Mutating a minibinder against cyanophage Pam3 gp18

The target is the cyanophage baseplate Pam3 plug gp18 domain-containing protein.

Target sequence: MANNIIIPISSYPDQTFSIELDGIPLQMRVYWSTFNDKMRQLVEEENGPEIYGAWHMDIVGSDIELYGLGIVQGCDIIEPYSIPELGGFFVGNIEGKASEITYDSLGSEHVLMYILKENLQDFYTAIGYRNATI

Starting binder: MTREEEIKELAEAFKKAVEKIAELDPDLAEKDRDEIYRRAALVVMAKNGDDLDFDILLEAIEREREKLQ

In silico complex, binder last:
Amino acid sequence: MANNIIIPISSYPDQTFSIELDGIPLQMRVYWSTFNDKMRQLVEEENGPEIYGAWHMDIVGSDIELYGLGIVQGCDIIEPYSIPELGGFFVGNIEGKASEITYDSLGSEHVLMYILKENLQDFYTAIGYRNATI
Amino acid sequence: MTREEEIKELAEAFKKAVEKIAELDPDLAEKDRDEIYRRAALVVMAKNGDDLDFDILLEAIEREREKLQ
Repeated sequence: MANNIIIPISSYPDQTFSIELDGIPLQMRVYWSTFNDKMRQLVEEENGPEIYGAWHMDIVGSDIELYGLGIVQGCDIIEPYSIPELGGFFVGNIEGKASEITYDSLGSEHVLMYILKENLQDFYTAIGYRNATI
Repeated sequence: MTREEEIKELAEAFKKAVEKIAELDPDLAEKDRDEIYRRAALVVMAKNGDDLDFDILLEAIEREREKLQ
């Protein structure tokens, strides 16, 4: 069975898709959210929406409901929630740069990736991420 | 391509990513080498897509970490 390592994010600012991760059927939503409606309106009138917001994701399955997770670099996005059925999510910059994730970069310069449950602890060890015991 | 050849190819890609990141952010070599490894691994994963054999990737990373110590 093929498992996606790269989450297939399109260019749309609000997208929902089905995906199977570690054999678990999930519905994912990936969306750009501004900090408040008044600020968003002002930015869109002058510069567009990307200056005052951040990408977020929702992950929903039969026994899994995670909403409003910030898509950020440098950590496993779902680690704090201790989901035993899943592996982990990391964001990578395709050139290894420290550049911030922008409205335009997710799905291109920045790639959301899933590490399979069976590989997660070995991956953490290989890259020196949090000395997790197992 | 043999398993050993695949390991060597990914190890070279990981090494190059580590070198590039160290050039882009020289302070990481002194502050947090694990951050270099994280970024480099993710570069290799992003460039190789869904076809990447993860056991081969992990072996390649382990070999290069031993050399870069």

All structures and effects on binding here are computed, not measured, and reflect how a prediction model judges the interface.

Step 1. The binder bearing L to I at position 42 is predicted to engage the target less tightly than the starting design, which remains the incumbent. In helix 3, the binder's L42 rests against the target's F90, G92 and M113. Isoleucine keeps G92 and M113 but loses F90, and the hydrogen bond from binder D50 to the backbone of target I6 also goes. Both side chains are hydrophobic, so shape is the likely issue.

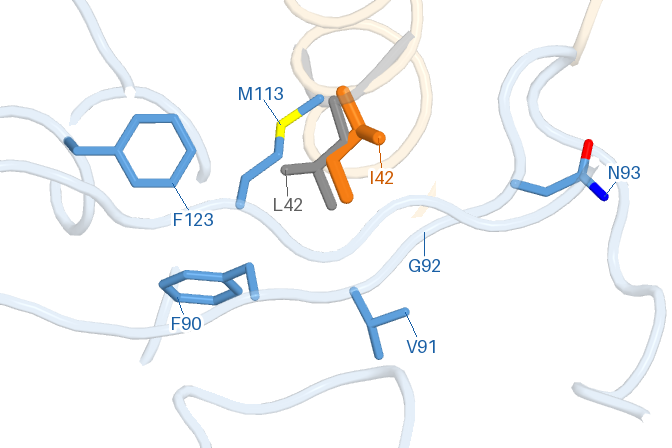
L to I at position 42, with the old side chain gray, the new one orange, and target residues including F90, G92 and M113 blue. In every panel, a dashed line is a polar contact in that particular model; the discussion ignores those that don't recur across predictions.

Step 2. With D to M at position 34, the binder is expected to bind less tightly. The aspartate, in helix 3, lies against the target's G128, whereas methionine leans on I127 instead. A greasy contact with isoleucine sounds attractive, but it apparently does not compensate for losing a short polar group beside G128.

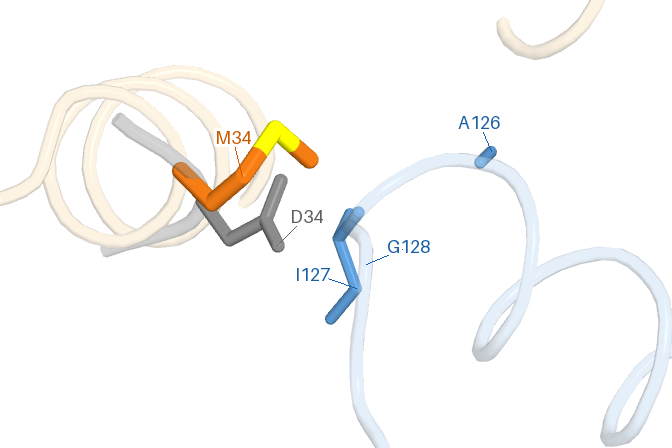
D to M at position 34, near target A126, I127 and G128.

Step 3. For A to F at position 46, the predicted effect on binding is unfavorable. This helix 3 alanine touches the target's V111, and the ring adds G92, N93, I94 and M113. Its neighbors pay for that: binder L42 loses target G92 and M113, and binder M45 loses target I115. The bulk probably keeps the helix from seating properly.

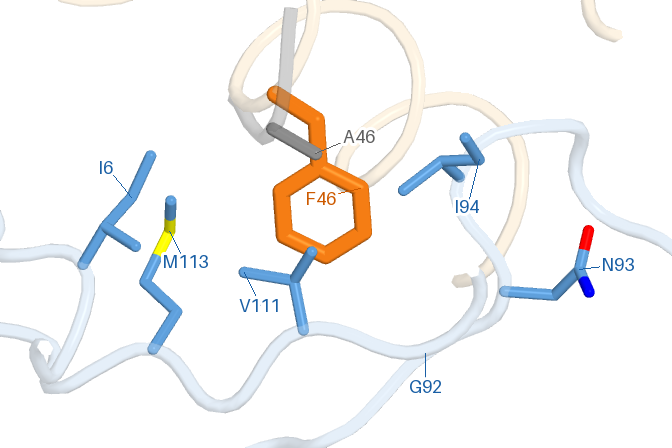
A to F at position 46, among target G92, N93, I94, V111 and M113.

Step 4. The binder carrying D to L at position 50 engages the target less tightly in the model than the incumbent does. From the loop between helices 3 and 4, the aspartate hydrogen bonds to the backbone of target I6. A leucine side chain cannot do that and settles against target I5, which seems a poor exchange.

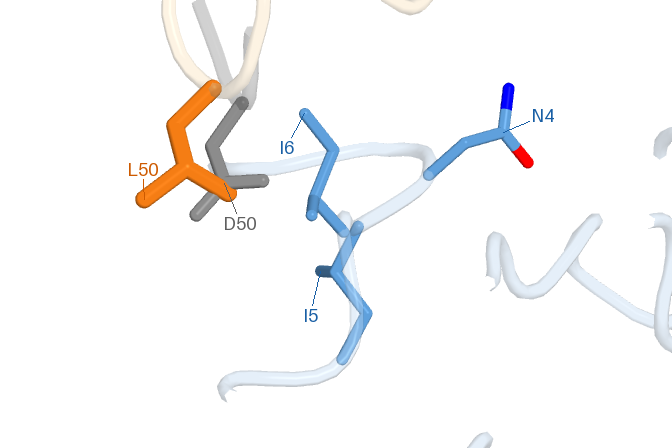
D to L at position 50, beside target N4, I5 and I6.

Step 5. With F to S at position 54, binding is expected to weaken. The phenylalanine in helix 4 sits against the target's N119 and F123. Serine offers N119 a hydrogen bond but gives up F123, suggesting that nonpolar packing is worth more here than this polar link.

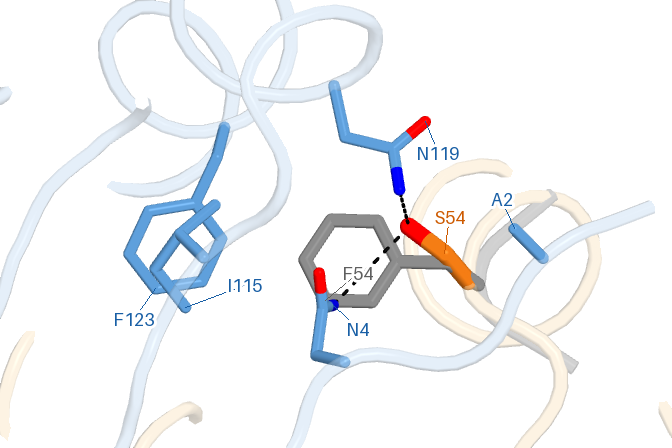
F to S at position 54, with target I115, N119 and F123.

Step 6. The computed effect of R to I at position 38 is unfavorable for binding. In helix 3, arginine contacts the target's I127, and isoleucine keeps that contact while adding Y129. The contacts alone do not explain the drop, although arginine's length or charge may matter.

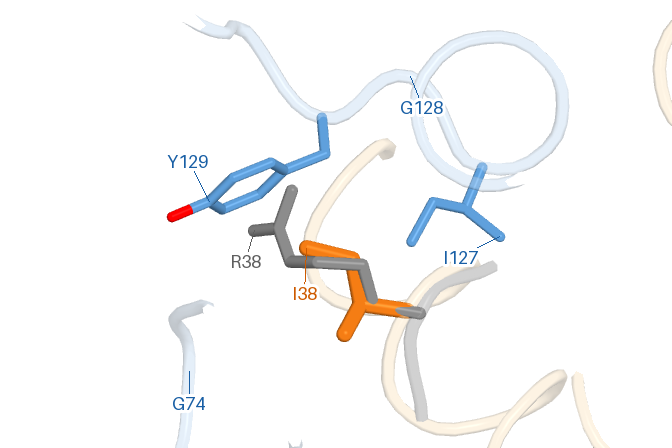
R to I at position 38, near target G74, I127 and Y129.

Step 7. The binder bearing L to S at position 58 is predicted to hold the target far less tightly than the incumbent. Leucine in helix 4 packs against target D122, while serine only grazes A126. Binder F54 picks up a contact with D122, but this apparently cannot replace the hydrophobic bulk removed from the face of the helix.

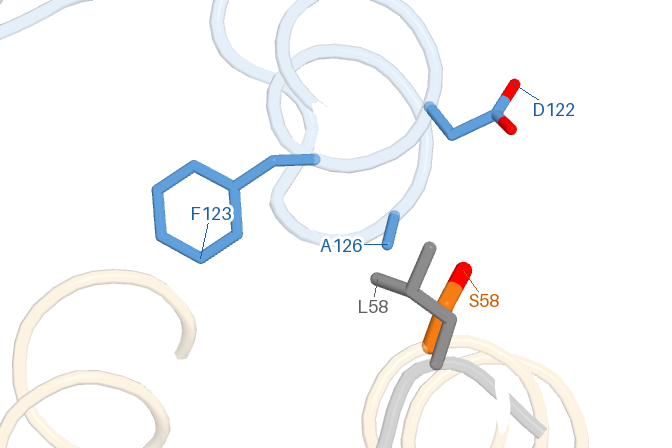
L to S at position 58, facing target D122, F123 and A126.

Step 8. With A to M at position 46, the binder is expected to bind less tightly. Where alanine meets just the target's V111, methionine also reaches G92, N93, I94 and M113, as phenylalanine did. This time the neighbors keep their contacts, so their displacement cannot be the whole story. The position may simply suit a small side chain.

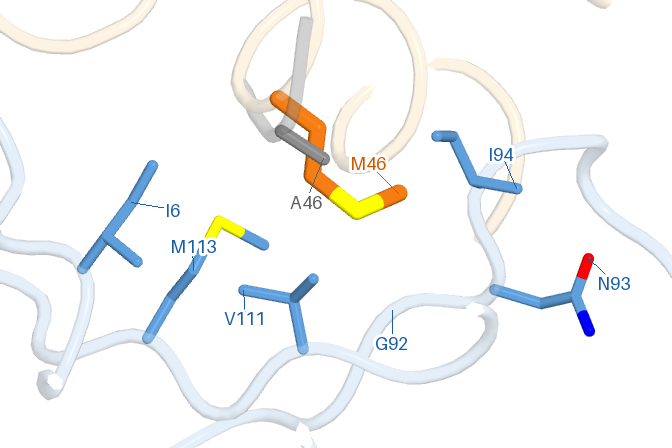
A to M at position 46, among target G92, N93, I94, V111 and M113.

Step 9. For D to S at position 34, the predicted effect on binding is favorable. Serine preserves the aspartate's contact with target G128 and adds hydrogen bonds to the backbone of I127 and G128. Its hydroxyl can donate to a backbone carbonyl, which neither a charged aspartate nor methionine can do, and that plausibly explains the gain. This variant becomes the incumbent.

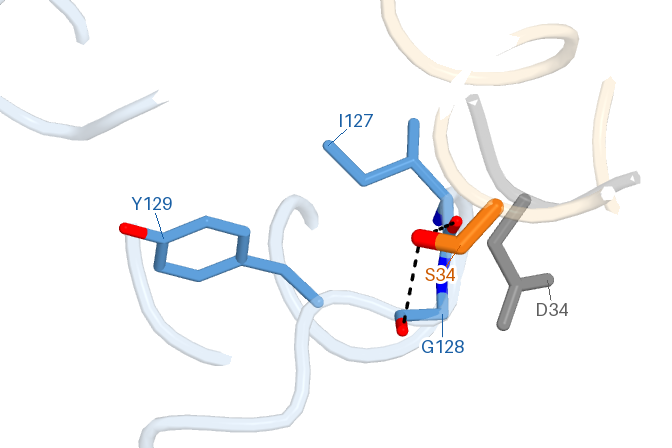
D to S at position 34, near target I127, G128 and Y129.

Step 10. The binder carrying A to V at position 46 is modelled as engaging less tightly than the incumbent. The alanine now only brushes the target's I6, I94 and M113. Valine makes proper contact with V111, but binder F54 loses target I115. Even a modest increase in size seems unwelcome, and valine is also a poorer helix former.

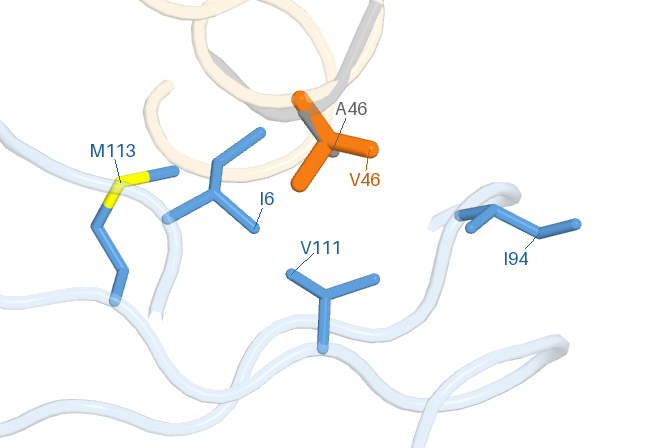
A to V at position 46, with target I6, I94, V111 and M113.

Step 11. With L to N at position 52, much weaker binding is expected. This loop leucine skims the target's N3 and N4, and asparagine skims only N3. Elsewhere, binder F54 loses target I115, while binder R38 gains a hydrogen bond to the backbone of target G74. These changes hardly account for so large a loss; perhaps leucine helps hold the loop in shape.

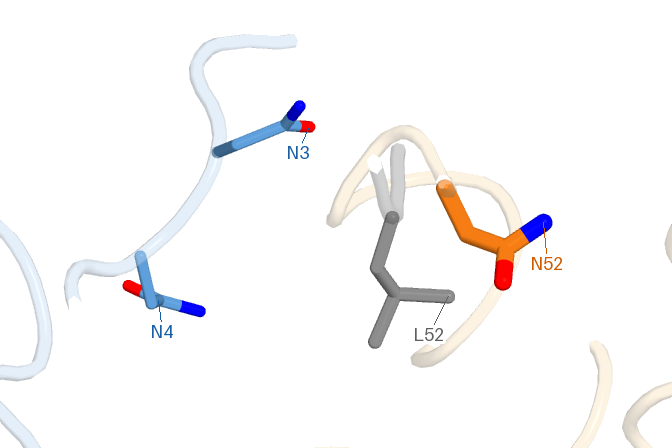
L to N at position 52, beside target N3 and N4.

Step 12. The computed effect of Y to F at position 37 is unfavorable for binding. Either ring extends from helix 3 onto the target's I127, so the local contact survives removal of the hydroxyl. Binder R65 does stop packing against target A126. The hydroxyl may help position the helices, though the contacts show no direct role for it.

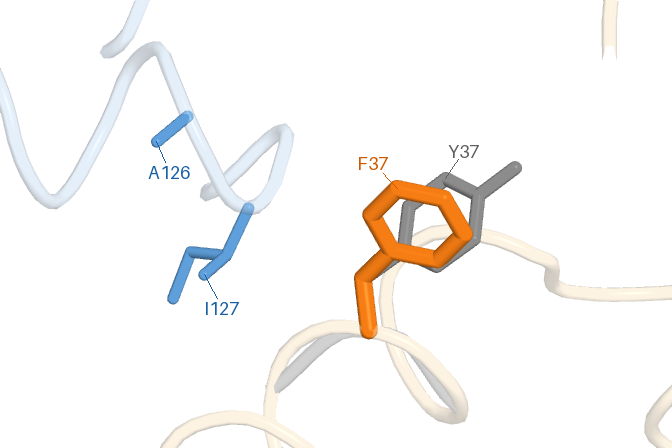
Y to F at position 37, next to target A126 and I127.

Step 13. The binder bearing L to I at position 58 is predicted to engage the target more tightly than the incumbent does. Both isomers lie against the target's D122 and F123, and the differences appear elsewhere. Binder L24 meets target K97, binder D55 hydrogen bonds to target N119, and binder E62 meets target A126. Isoleucine retains the bulk that serine lacked, and its branching may adjust how the binder sits. I58 is carried forward with S34.

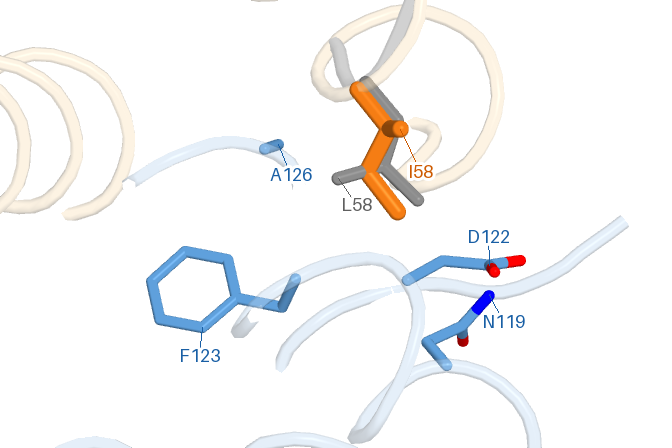
L to I at position 58, facing target N119, D122, F123 and A126.

Step 14. With R to Y at position 39, the binder is expected to bind far less tightly. The helix 3 arginine hydrogen bonds to the backbone of target G96 and touches A98. Tyrosine contacts Q73, G74 and A98 but drops that bond. Binder K20 gains a salt bridge with target E95 and binder R38 changes partners, while binder L42 and V43 lose target G92 and E95, respectively. The arginine probably anchors the helix to this target loop.

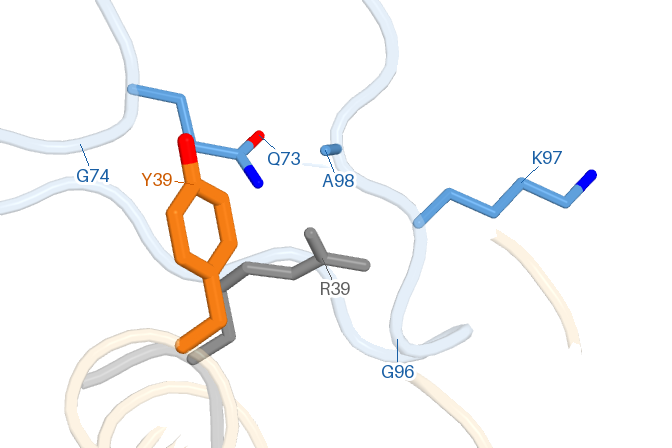
R to Y at position 39, with target Q73, G74, G96 and A98.

Step 15. For I to Y at position 21, the predicted effect on binding is strongly unfavorable. The isoleucine in helix 1 rests on target G96. The tyrosine variant cannot be placed reliably on the target, so its contacts are unknown. A large ring crowding the glycine backbone is only a guess.

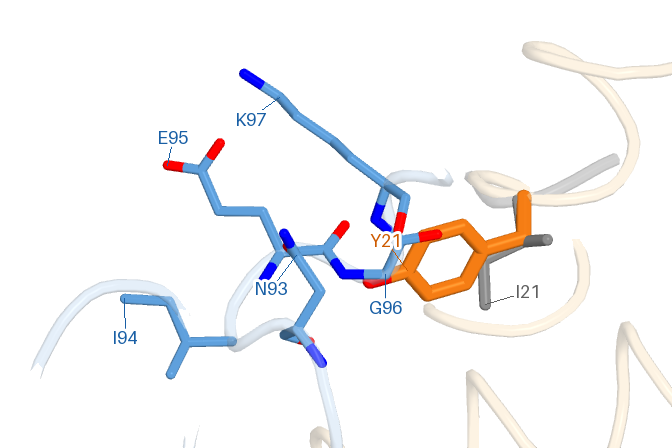
I to Y at position 21, laid onto the earlier design's pose, near target E95, G96 and K97.

Step 16. The binder carrying I to E at position 21 is predicted to engage far less tightly than the incumbent. Glutamate scarcely reaches target G96, where isoleucine packed, and binder L24 loses target K97. Binder S34 slips from target G128 to Y129, and binder R38 rearranges too. Together with the tyrosine result, this suggests that the site prefers a moderately sized aliphatic group.

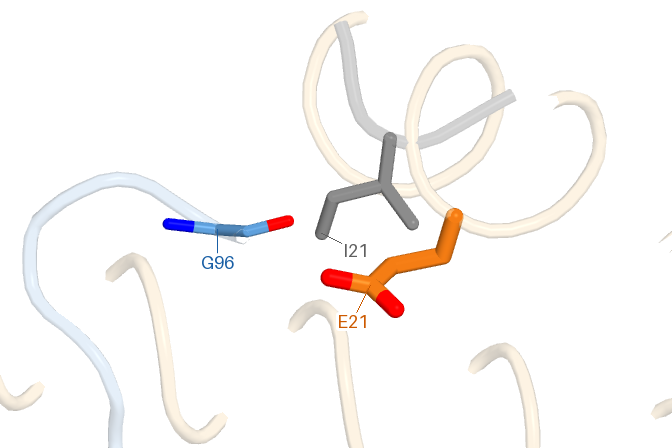
I to E at position 21, beside target G96.

Step 17. With F to M at position 54, the binder is expected to bind more tightly. In the incumbent, phenylalanine touches the target's A2, N4, I115, N119 and F123, and its backbone bonds to that of A2. Methionine touches N3, N4 and F123, with its backbone bonding to N3. The backbones of binder M45 and L52 gain hydrogen bonds to target N4, and binder K20 forms a salt bridge with target E95. In exchange, binder V43 loses E95 and binder D50 loses its bond to target I6. A flexible hydrophobe may accommodate the target's N-terminus while still covering F123, which serine did not. M54 joins the incumbent.

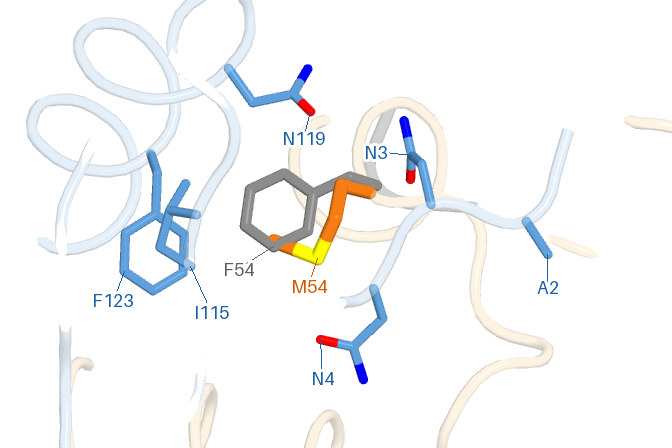
F to M at position 54, among target A2, N3, N4, I115, N119 and F123.

Step 18. The computed effect of D to Y at position 50 is neutral for binding. By now the aspartate makes only glancing contact with the target's A2, N3, N4 and I6. Tyrosine lies against I6 and hydrogen bonds to its backbone, a bond that leucine did not supply. The contacts do not show why this brings no net gain, and the incumbent keeps D50.

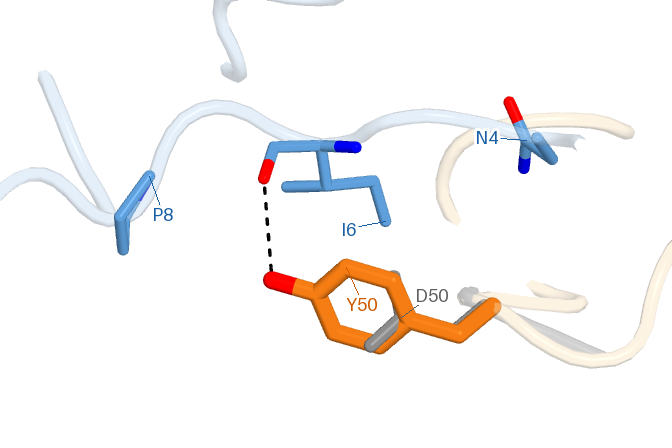
D to Y at position 50, near target N4, I6 and P8.

Step 19. The binder bearing L to Y at position 52 is predicted to engage less tightly than the incumbent. Leucine's backbone pairs with those of target N3 and N4, and it packs against N4. Tyrosine still touches and hydrogen bonds to N4, but the backbone pairing goes. Binder D53 loses its bond to target M1, and binder M54 leaves target N3 to bond with A2. The ring probably pushes the loop out of alignment with the target's N-terminus.

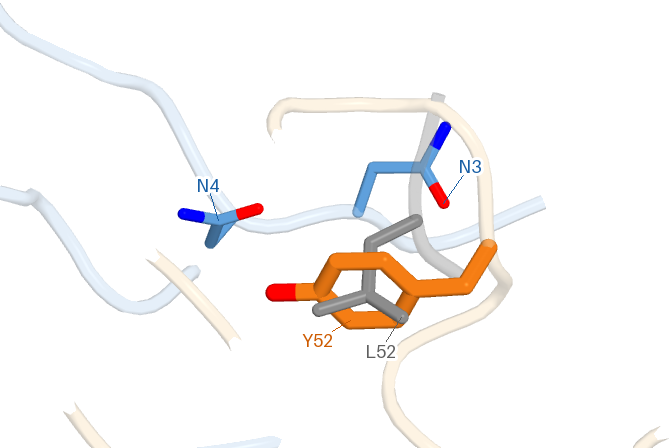
L to Y at position 52, beside target N3 and N4.

The best design overall is the one from step 17, combining D to S at position 34, F to M at position 54 and L to I at position 58. It is predicted to bind far better than the starting design, and its interface is modelled with confidence.

Final binder: MTREEEIKELAEAFKKAVEKIAELDPDLAEKDRSEIYRRAALVVMAKNGDDLDMDILIEAIEREREKLQ

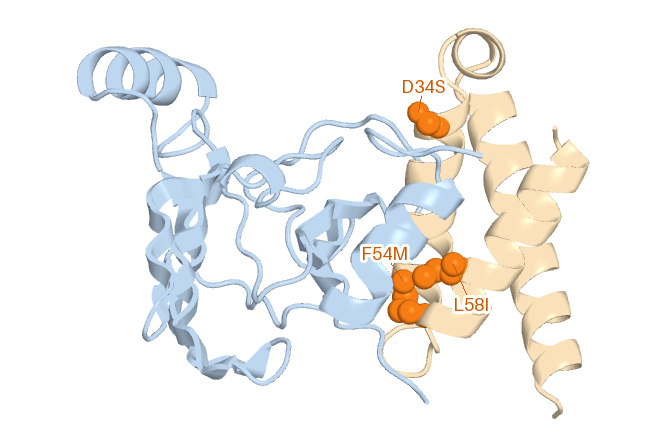
The final complex, with the target pale blue, the binder pale orange and the side chains that differ from the start as orange spheres.

The predictions favor a binder that covers the target's hydrophobic F90, V111, M113, I115 and F123 with helix 3, using L42, M45 and a small A46. Each larger residue tried at position 46 does worse, even when it adds contacts. On binder helix 4, they favor nonpolar side chains over target F123, with flexible methionine at 54 and branched isoleucine at 58. Serine is best avoided at both.

Around that core, the modelled preference is for hydrogen bonds to exposed target backbone. That means a small donor at binder position 34, near target I127 and G128, and arginine at 39, reaching target G96. The binder's loop does best with leucine at 52, its backbone paired with target N3 and N4. Position 50 accepts aspartate or tyrosine in the final design, whereas leucine there hurts the starting one.

The predictions also favor keeping binder I21 against target G96, and binder Y37 and R38 against target I127. The costliest choices are tyrosine at 21 or 39 and polar replacements for the aliphatic residues at 21, 52 and 58.